# Worked Example: Refining a Three-Sided Grip on a Small Bacterial Protein

The target is a DUF5069 domain-containing protein from the Terrabacteria group. The binder is a minibinder of 89 residues. All structures and binding outcomes here come from computation, not from measurement, and whether any of these designs binds in reality is unknown.

Target sequence: MSPENNSSSEEEFQPRPRDLVIGGIPWIARMSDKARAKANGSIGEYIYPCPVDRRVLAELGISAEEFLAMSVQVETDAALVEQVRERRQNPPEAVDA

Starting binder sequence: SLEREAMNKAIDVAFKIVDKLEKEGGDPLDVIIEESKKFVRKEGIKSKLFLKIFVPNVFAVVLDEMPDLKELRKNRKKYEKEVLKELLQ

A model of the two together, with the target as the first chain:
């Protein structure tokens, strides 16, 4: 009842490929995999937020902490894309509005 | 900002490094030095502050894209200093 070595995938976290696009938005699939892995302590040697994550987050107007929370909350890529699109339509840069 | 500009350029150079290592192999440190020197010379970068931001970001991207580079990761801080020294001419 003790699967001693069946859990190699837990020790080998690997985010989806960098070129995977979801909802027409590059990188966020890979970035969300890393964000969830950081939140649950399984990220290993991967880096969140790495420099590419930081660039993408800046372009989206979303902080690393906020994107991590989104990634943990949603259950599907479609739900993630919806939240990112909503955030882009209502950026914090419009604070006076 | 200087930080964002240096980071963005580091990303671009790091992906050239990753592509070269994936397609041609080679010693990761040598390729990092080679491609970083090409960038610095082509762009005329003279700012030490720029390079202090640029170099760690190159390493971060390369290591995040190529987790198998265990020796590079283990010696990252030492190698960052070596690369910075090579670029400051």
């Amino acid at each position: 009842m003790s699967p001693e070595n069946n859990s190699s995938s837990e020790e080998e976290f690997q985010p989806r490929p960098r070129d995977l696009v979801i909802g027409g938005i590059p990188w966020i699939a890979r970035m969300s995999d890393k964000a969830r892995a950081k939140a649950n302590g399984s990220i290993g040697e991967y880096i969140y937020p790495c420099p590419v994550d930081r660039r993408v987050l800046a372009e989206l107007g979303i902080s690393a902490e906020e994107f991590l929370a989104m990634s943990v909350q949603v259950e599907t890529d479609a739900a993630l894309v919806e939240q990112v699109r909503e955030r882009r339509q209502n950026p914090p840069e419009a604070v006076d509005a | 900002s200087l930080e964002r500009e240096a980071m963005n350029k580091a990303i671009d150079v790091a992906f050239k490094i990753v592509d070269k290592l994936e397609k041609e192999g080679g010693d990761p440190l040598d390729v990092i030095i080679e491609e970083s020197k090409k960038f610095v010379r082509k762009e005329g970068i003279k700012s030490k502050l720029f390079l202090k931001i640029f170099v760690p970001n190159v390493f971060a991207v390369v290591l995040d894209e190529m987790p198998d580079l265990k020796e590079l990761r283990k010696n990252r801080k030492k190698y960052e200093k070596e690369v910075l020294k090579e670029l400051l001419q």

The starting design lays two helices against the target and adds contacts from a loop and a fourth helix. On the binder's helix 1, M7 and I11 rest against target residues P51 and R55, with M7 also touching R54 and I11 also touching V52. Further along, F15 meets the target's W27 and V52, D12 forms a salt bridge with R55, and E22 forms one with R18.

On the binder's helix 3, N57, A60 and V61 sit over P51. D64 pairs with K34 and hydrogen-bonds to the backbone of I47, while its own backbone hydrogen-bonds to R30. E65 forms salt bridges with R18 and R30. At the edge, the binder's P67 touches Y46 and its R73 forms a salt bridge with E45.

The target surface is therefore mixed: a nonpolar patch around P51 and V52, surrounded by many positive charges, with one acidic residue, E45, at the side. Each design below changes one binder residue in the template, which is the best design so far.

## 1. N8K

The predicted effect of the N8K edit is strongly unfavorable for binding. The template remains the starting design.

N8 lies on the binder's helix 1, where it makes only marginal contact with the target's R55. With lysine there, the model no longer settles on a dependable placement of the binder, so no new contact can be read from it. A plausible reason is charge: lysine brings a positive group towards a target surface that already presents R54 and R55.

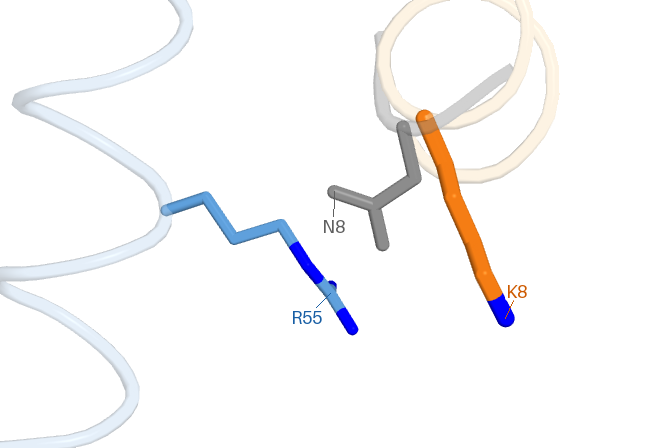
The N8K edit beside target residue R55, with the old side chain in gray, the new one in orange and the target in blue. Here and below, any dashes link polar atoms that lie close in one sampled model; the discussion ignores those that don't recur across predictions.

## 2. A60D

Make the A60D edit in this binder, and predicted binding to the target goes up. The edit is carried forward, and the template now has D60.

A60 sits on the binder's helix 3, with its small side chain against the target's P51. Aspartate keeps that contact and adds one with I47. Nearby, the binder's N57 gains a hydrogen bond to R54. The likely benefit is a negative charge facing a target surface rich in arginine and lysine, although the model shows no direct salt bridge from D60.

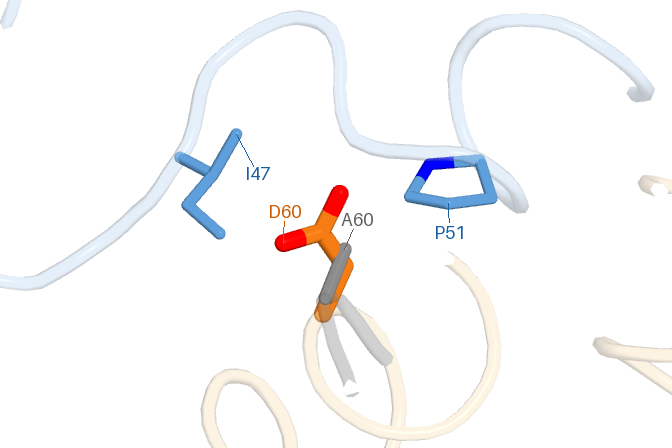
The A60D edit beside target residues I47 and P51.

## 3. I11W

With I11W, the binder likely ranks far below the template. The edit is dropped, and I11 stays.

In the template, I11 on helix 1 touches P51, V52 and R55 of the target, reaching the nonpolar patch and the arginine beside it. Once tryptophan replaces it, the predicted complex loses a well-defined arrangement. Tryptophan is also nonpolar but much larger, so it may not fit in the space isoleucine fills. This edit alone cannot show whether bulk is the whole problem.

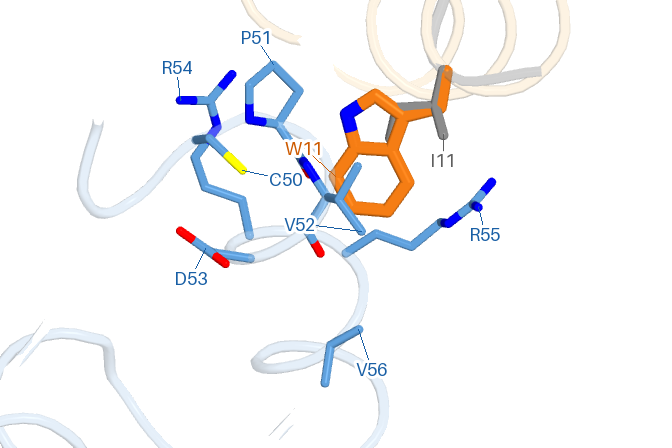
The I11W edit, laid onto the earlier design's pose, near target residues P51, V52 and R55.

## 4. M7R

The computed verdict on the M7R edit is inconsequential: predicted binding stays about level with the template, which keeps M7.

M7, near the start of helix 1, lies against the target's P51 and R54. Arginine retains both contacts but places a positive charge close to R54, itself positive, and the binder's N57 loses its hydrogen bond to R54. Those changes might be expected to cost something. Perhaps the contacts kept by arginine's long side chain offset them, but the model does not settle the point.

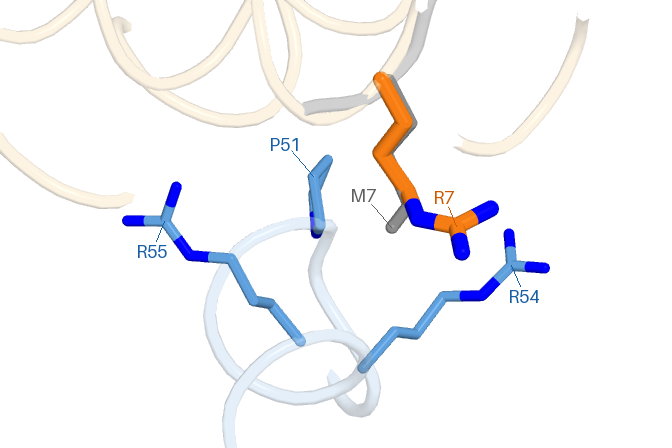
The M7R edit beside target residues P51, R54 and R55.

## 5. I11M

For the I11M edit, the predicted effect is strongly unfavorable for binding. The template is unchanged.

The residue at stake is again I11, with its contacts to the target's P51, V52 and R55. Methionine is nonpolar and not much different in size, yet the model fails to find a stable docking arrangement. Loss of nonpolar character cannot be the reason here. Methionine's chain is flexible and unbranched, so the more compact shape of isoleucine may matter at this spot.

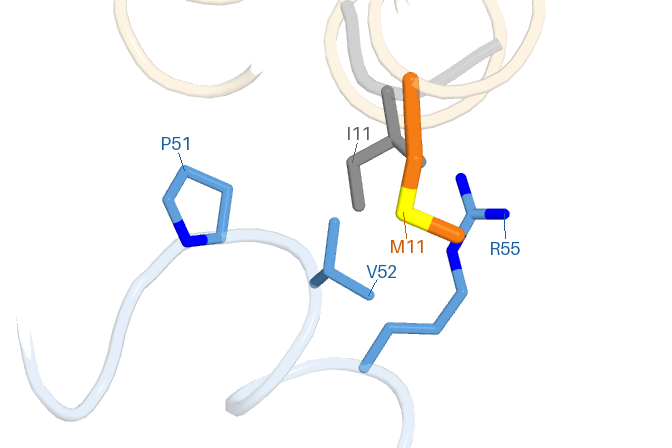
The I11M edit beside target residues P51, V52 and R55.

## 6. E65P

Make the E65P edit, and predicted binding goes down by a large margin. The template retains E65.

E65, on helix 3, forms salt bridges with the target's R18 and R30. Proline cannot form either; it only rests against R18. The neighboring D64 picks up a salt bridge with R30, but this does not rescue the design. Proline is also a poor fit within a helix, so a disturbed helix 3 is a reasonable inference for the size of the loss.

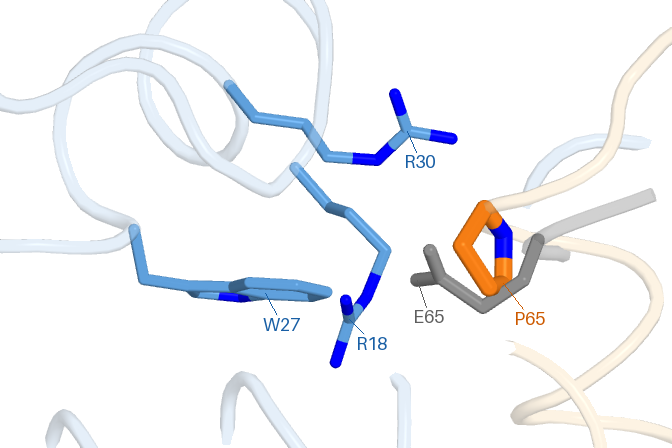
The E65P edit beside target residues R18, W27 and R30.

## 7. I11D

With I11D, the binder likely ranks far below the template, which continues with I11.

Isoleucine at this position covers P51 and V52 and touches R55, all on the target. Aspartate is shorter, polar and negatively charged. It might have been expected to attract R55, but the model gives no reliable placement in which to see such a pairing. The probable cost is putting a charge where the template has a nonpolar side chain against a nonpolar patch.

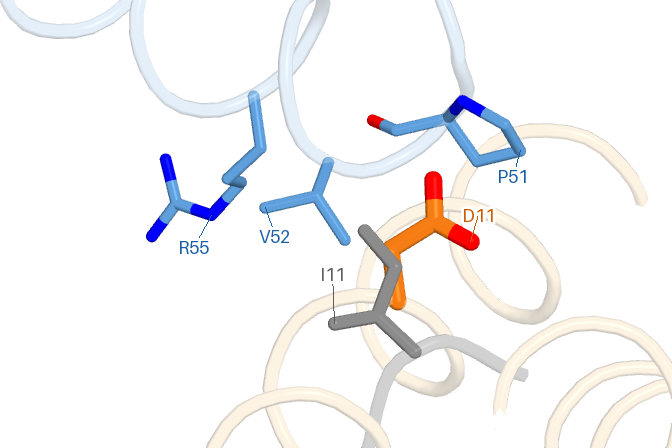
The I11D edit beside target residues P51, V52 and R55.

## 8. E65Q

The computed verdict on the E65Q edit is beneficial: predicted binding improves on the template. The edit is carried forward, so the template now has D60 and Q65.

The template's E65 holds the target's R18 and R30 through salt bridges. Glutamine, which is uncharged, keeps a hydrogen bond to R18 and gives up R30. D64 then forms a salt bridge with R30 and gains contact with K34. This handover may help, but E65P also let D64 reach R30 and fared far worse, so it cannot be sufficient alone. Glutamine, unlike proline, suits a helix and retains a polar link to R18.

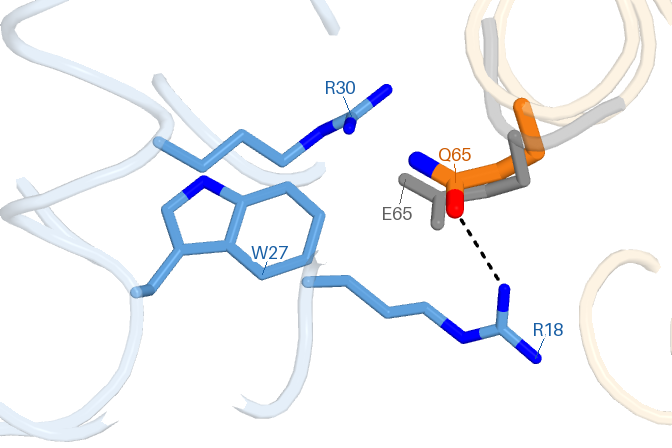
The E65Q edit beside target residues R18, W27 and R30.

## 9. D64M

The predicted effect of D64M is strongly unfavorable for binding. D64 stays in the template.

This helix 3 residue has many roles. Its side chain forms salt bridges with the target's R30 and K34, hydrogen-bonds to the backbone of I47, and touches C50; its backbone hydrogen-bonds to R30. With methionine, the model yields no trustworthy complex. Methionine has no charge to offer the two basic residues, which is the simplest inference for the loss.

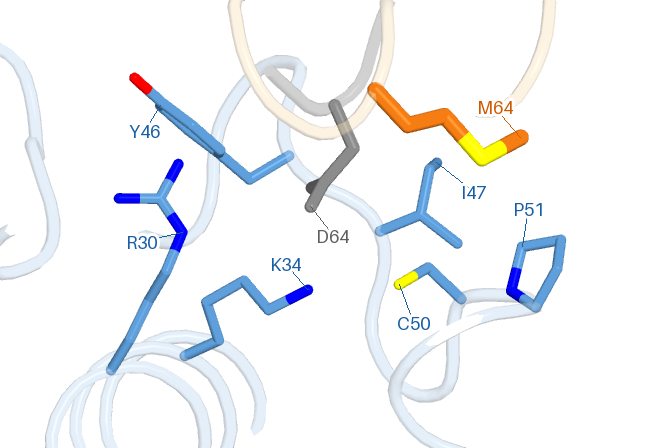
The D64M edit beside target residues R30, K34, I47 and C50.

## 10. M7L

Make the M7L edit in this binder, and predicted binding goes down, though the design still docks. The template keeps M7.

In the current template, M7 reaches the target's P51, R54 and R55. Leucine holds on to P51 alone, and elsewhere the binder's F15 loses its contact with W27. Both side chains are nonpolar, so the difference more likely lies in reach: methionine is longer and can extend to the arginines, as the long side chain of arginine did to R54 in M7R.

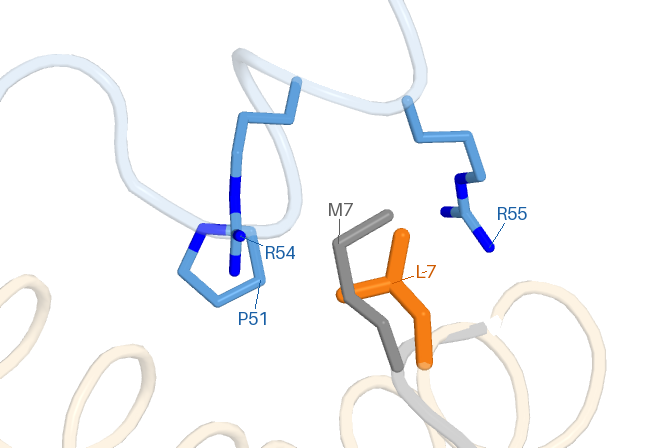
The M7L edit beside target residues P51, R54 and R55.

## 11. N8L

With N8L, the binder likely ranks alongside the template, so the edit is not adopted and N8 remains.

N8 has only a slight contact with the target's R55. Leucine makes a fuller one, yet the prediction shows no gain. More contact is not automatically more predicted binding, particularly when a nonpolar side chain meets a charged one. Set beside N8K, this result fits the idea that added positive charge, rather than any change at all, is what this position tolerates poorly.

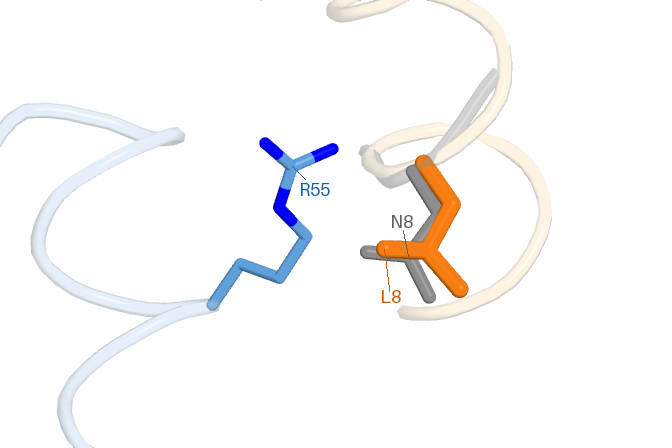
The N8L edit beside target residue R55.

## 12. R73Y

The computed verdict on R73Y is detrimental, and by a large margin. The template keeps R73.

R73 sits on the binder's helix 4 and forms a salt bridge with E45, the acidic target residue at the edge of the interface. Tyrosine still touches E45 but has no positive charge to pair with it. The contact survives while the salt bridge goes, so the lost charge pairing is the likely reason.

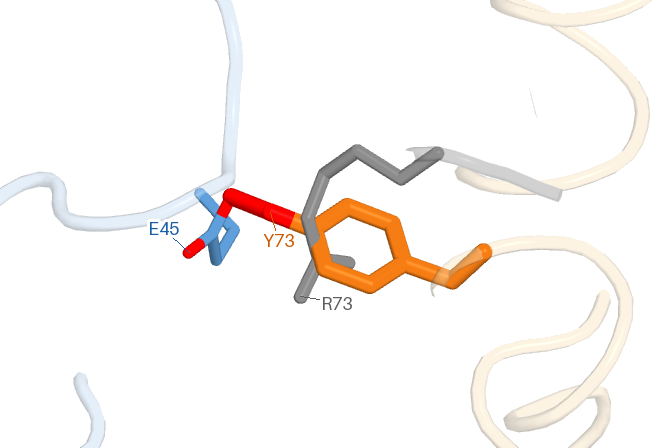
The R73Y edit beside target residue E45.

## 13. S47D

For S47D, the predicted effect is neutral for binding. The template is unchanged.

S47 lies in a loop of the binder and has no lasting contact with the target; neither does the aspartate that replaces it. A new negative charge at this distance from the interface appears to make little difference, which is consistent with the absence of contacts.

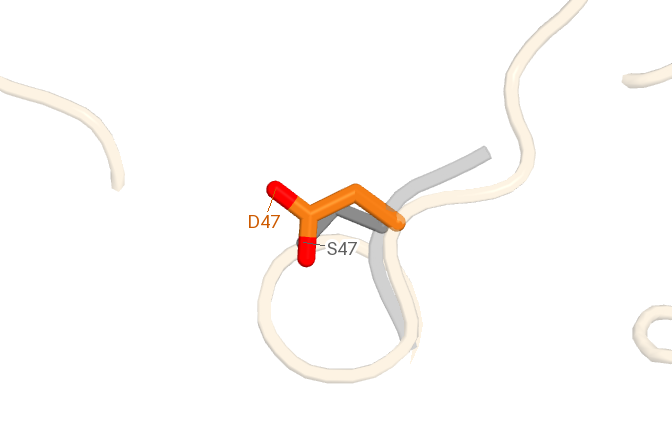
The S47D edit in the binder's loop, with no target residue close enough to be drawn.

## 14. I11L

Make the I11L edit, and predicted binding goes down by a large margin. I11 stays in the template.

Leucine and isoleucine are built from the same atoms and are both nonpolar; they differ in where the side chain branches. Even so, the model loses its settled arrangement against the target's P51, V52 and R55. Neither charge nor overall size can explain this. The inference left is that side-chain shape matters here, though without a dependable model the exact misfit cannot be seen.

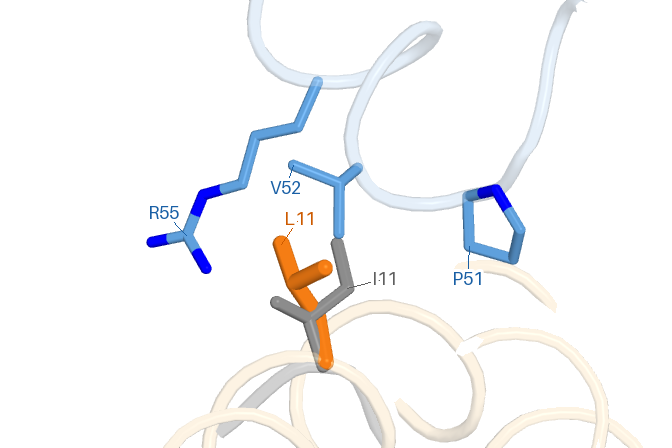
The I11L edit beside target residues P51, V52 and R55.

## 15. D60K

With D60K, the binder likely ranks far below the template, which keeps D60.

Lysine still touches the target's I47 and P51, just as aspartate does, so these contacts do not account for the drop. What changes is the charge, from negative to positive, on a face of the target that includes several basic residues. The binder's N57 also loses its hydrogen bond to R54. Unfavorable charge is the likely cause.

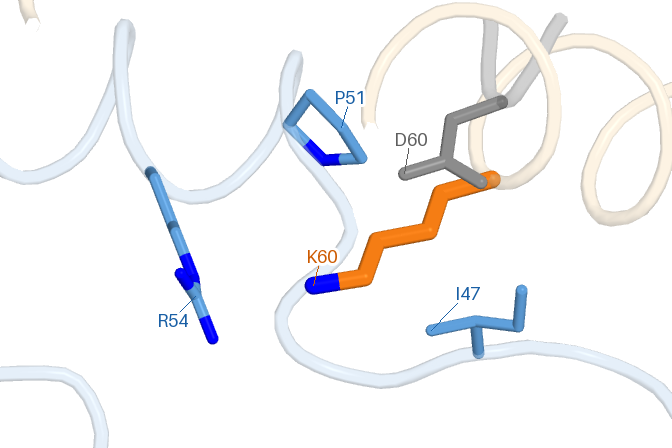
The D60K edit beside target residues I47, P51 and R54.

## 16. D60V

The computed verdict on the D60V edit is detrimental, again by a large margin. D60 remains in the template.

Valine also keeps the contacts with the target's I47 and P51, while D64 loses its contact with K34. No positive charge has been added this time; a negative one has simply been removed. That supports the inference that the acid itself is useful at position 60, and that covering nonpolar target residues is not enough.

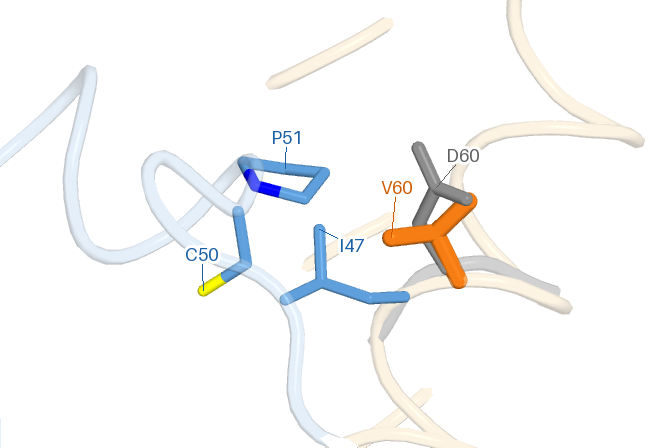
The D60V edit beside target residues I47, C50 and P51.

## 17. E22L

The predicted effect of E22L is favorable for binding. The edit is carried forward, joining D60 and Q65 in the template.

E22, on helix 1, forms a salt bridge with the target's R18. Leucine has no lasting contact with the target, and Q65 loses its hydrogen bond to R18 as well. On contacts alone, this should be a loss, so they do not explain the gain. In the new model R18 is still engaged, by a salt bridge from D19 and contacts from F15 and Q65, but this shows only that E22 is not its sole partner.

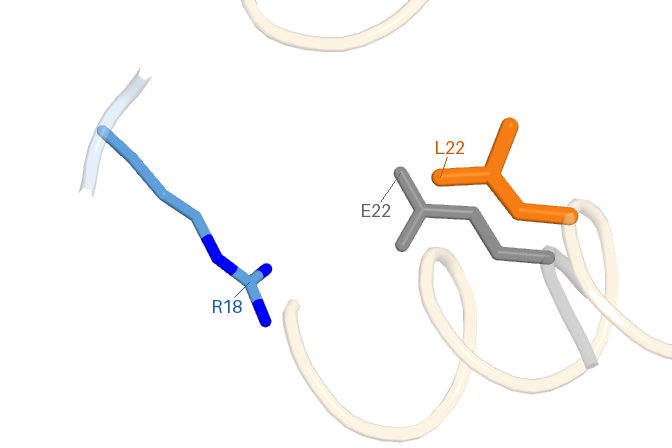
The E22L edit beside target residue R18.

## The best design

The best design carries three edits, A60D, E65Q and E22L, and is predicted to bind far better than the starting design.

Final binder sequence: SLEREAMNKAIDVAFKIVDKLLKEGGDPLDVIIEESKKFVRKEGIKSKLFLKIFVPNVFDVVLDQMPDLKELRKNRKKYEKEVLKELLQ

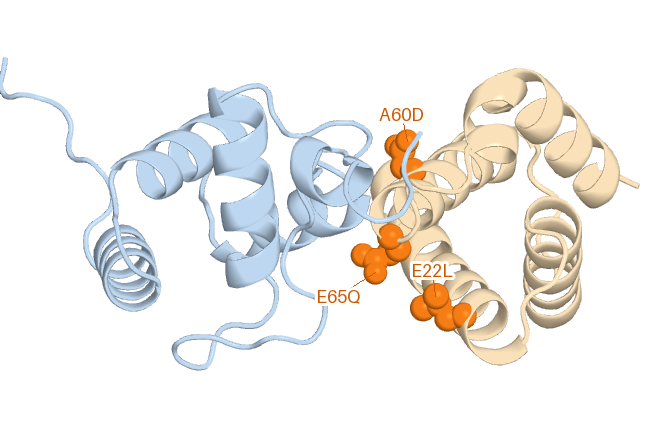
The whole final complex, with the target in pale blue, the binder in pale orange and the side chains changed from the start shown as orange spheres.

## What this target wants from a binder

The predictions favor a nonpolar center framed by well-placed charges. At the center, position 11 needs isoleucine: tryptophan, methionine, leucine and aspartate all fare far worse against P51, V52 and R55. Position 7 is more forgiving. Methionine serves well and arginine is about equal, while the shorter reach of leucine costs something.

Around that center, the target's basic residues favor acids on helix 3. Position 64 appears to need aspartate, which engages R30, K34 and the backbone of I47, though only methionine was tried in its place. Position 60 also favors aspartate over alanine, valine or lysine, even without a direct salt bridge. At the edge, E45 calls for the opposite charge, which R73 supplies and tyrosine cannot.

More acid is not always better, however. Near R18, glutamine at position 65 is favored over glutamate, and leucine at position 22 over glutamate, the latter for reasons the contacts leave open. Proline at position 65 is best avoided.

Finally, the predictions advise against lysine at positions 8 and 60, close to the target's arginines. Changes that merely add contact, such as N8L, or that lie away from the interface, such as S47D, offer little. On this target, the character of a contact appears to count for more than its presence.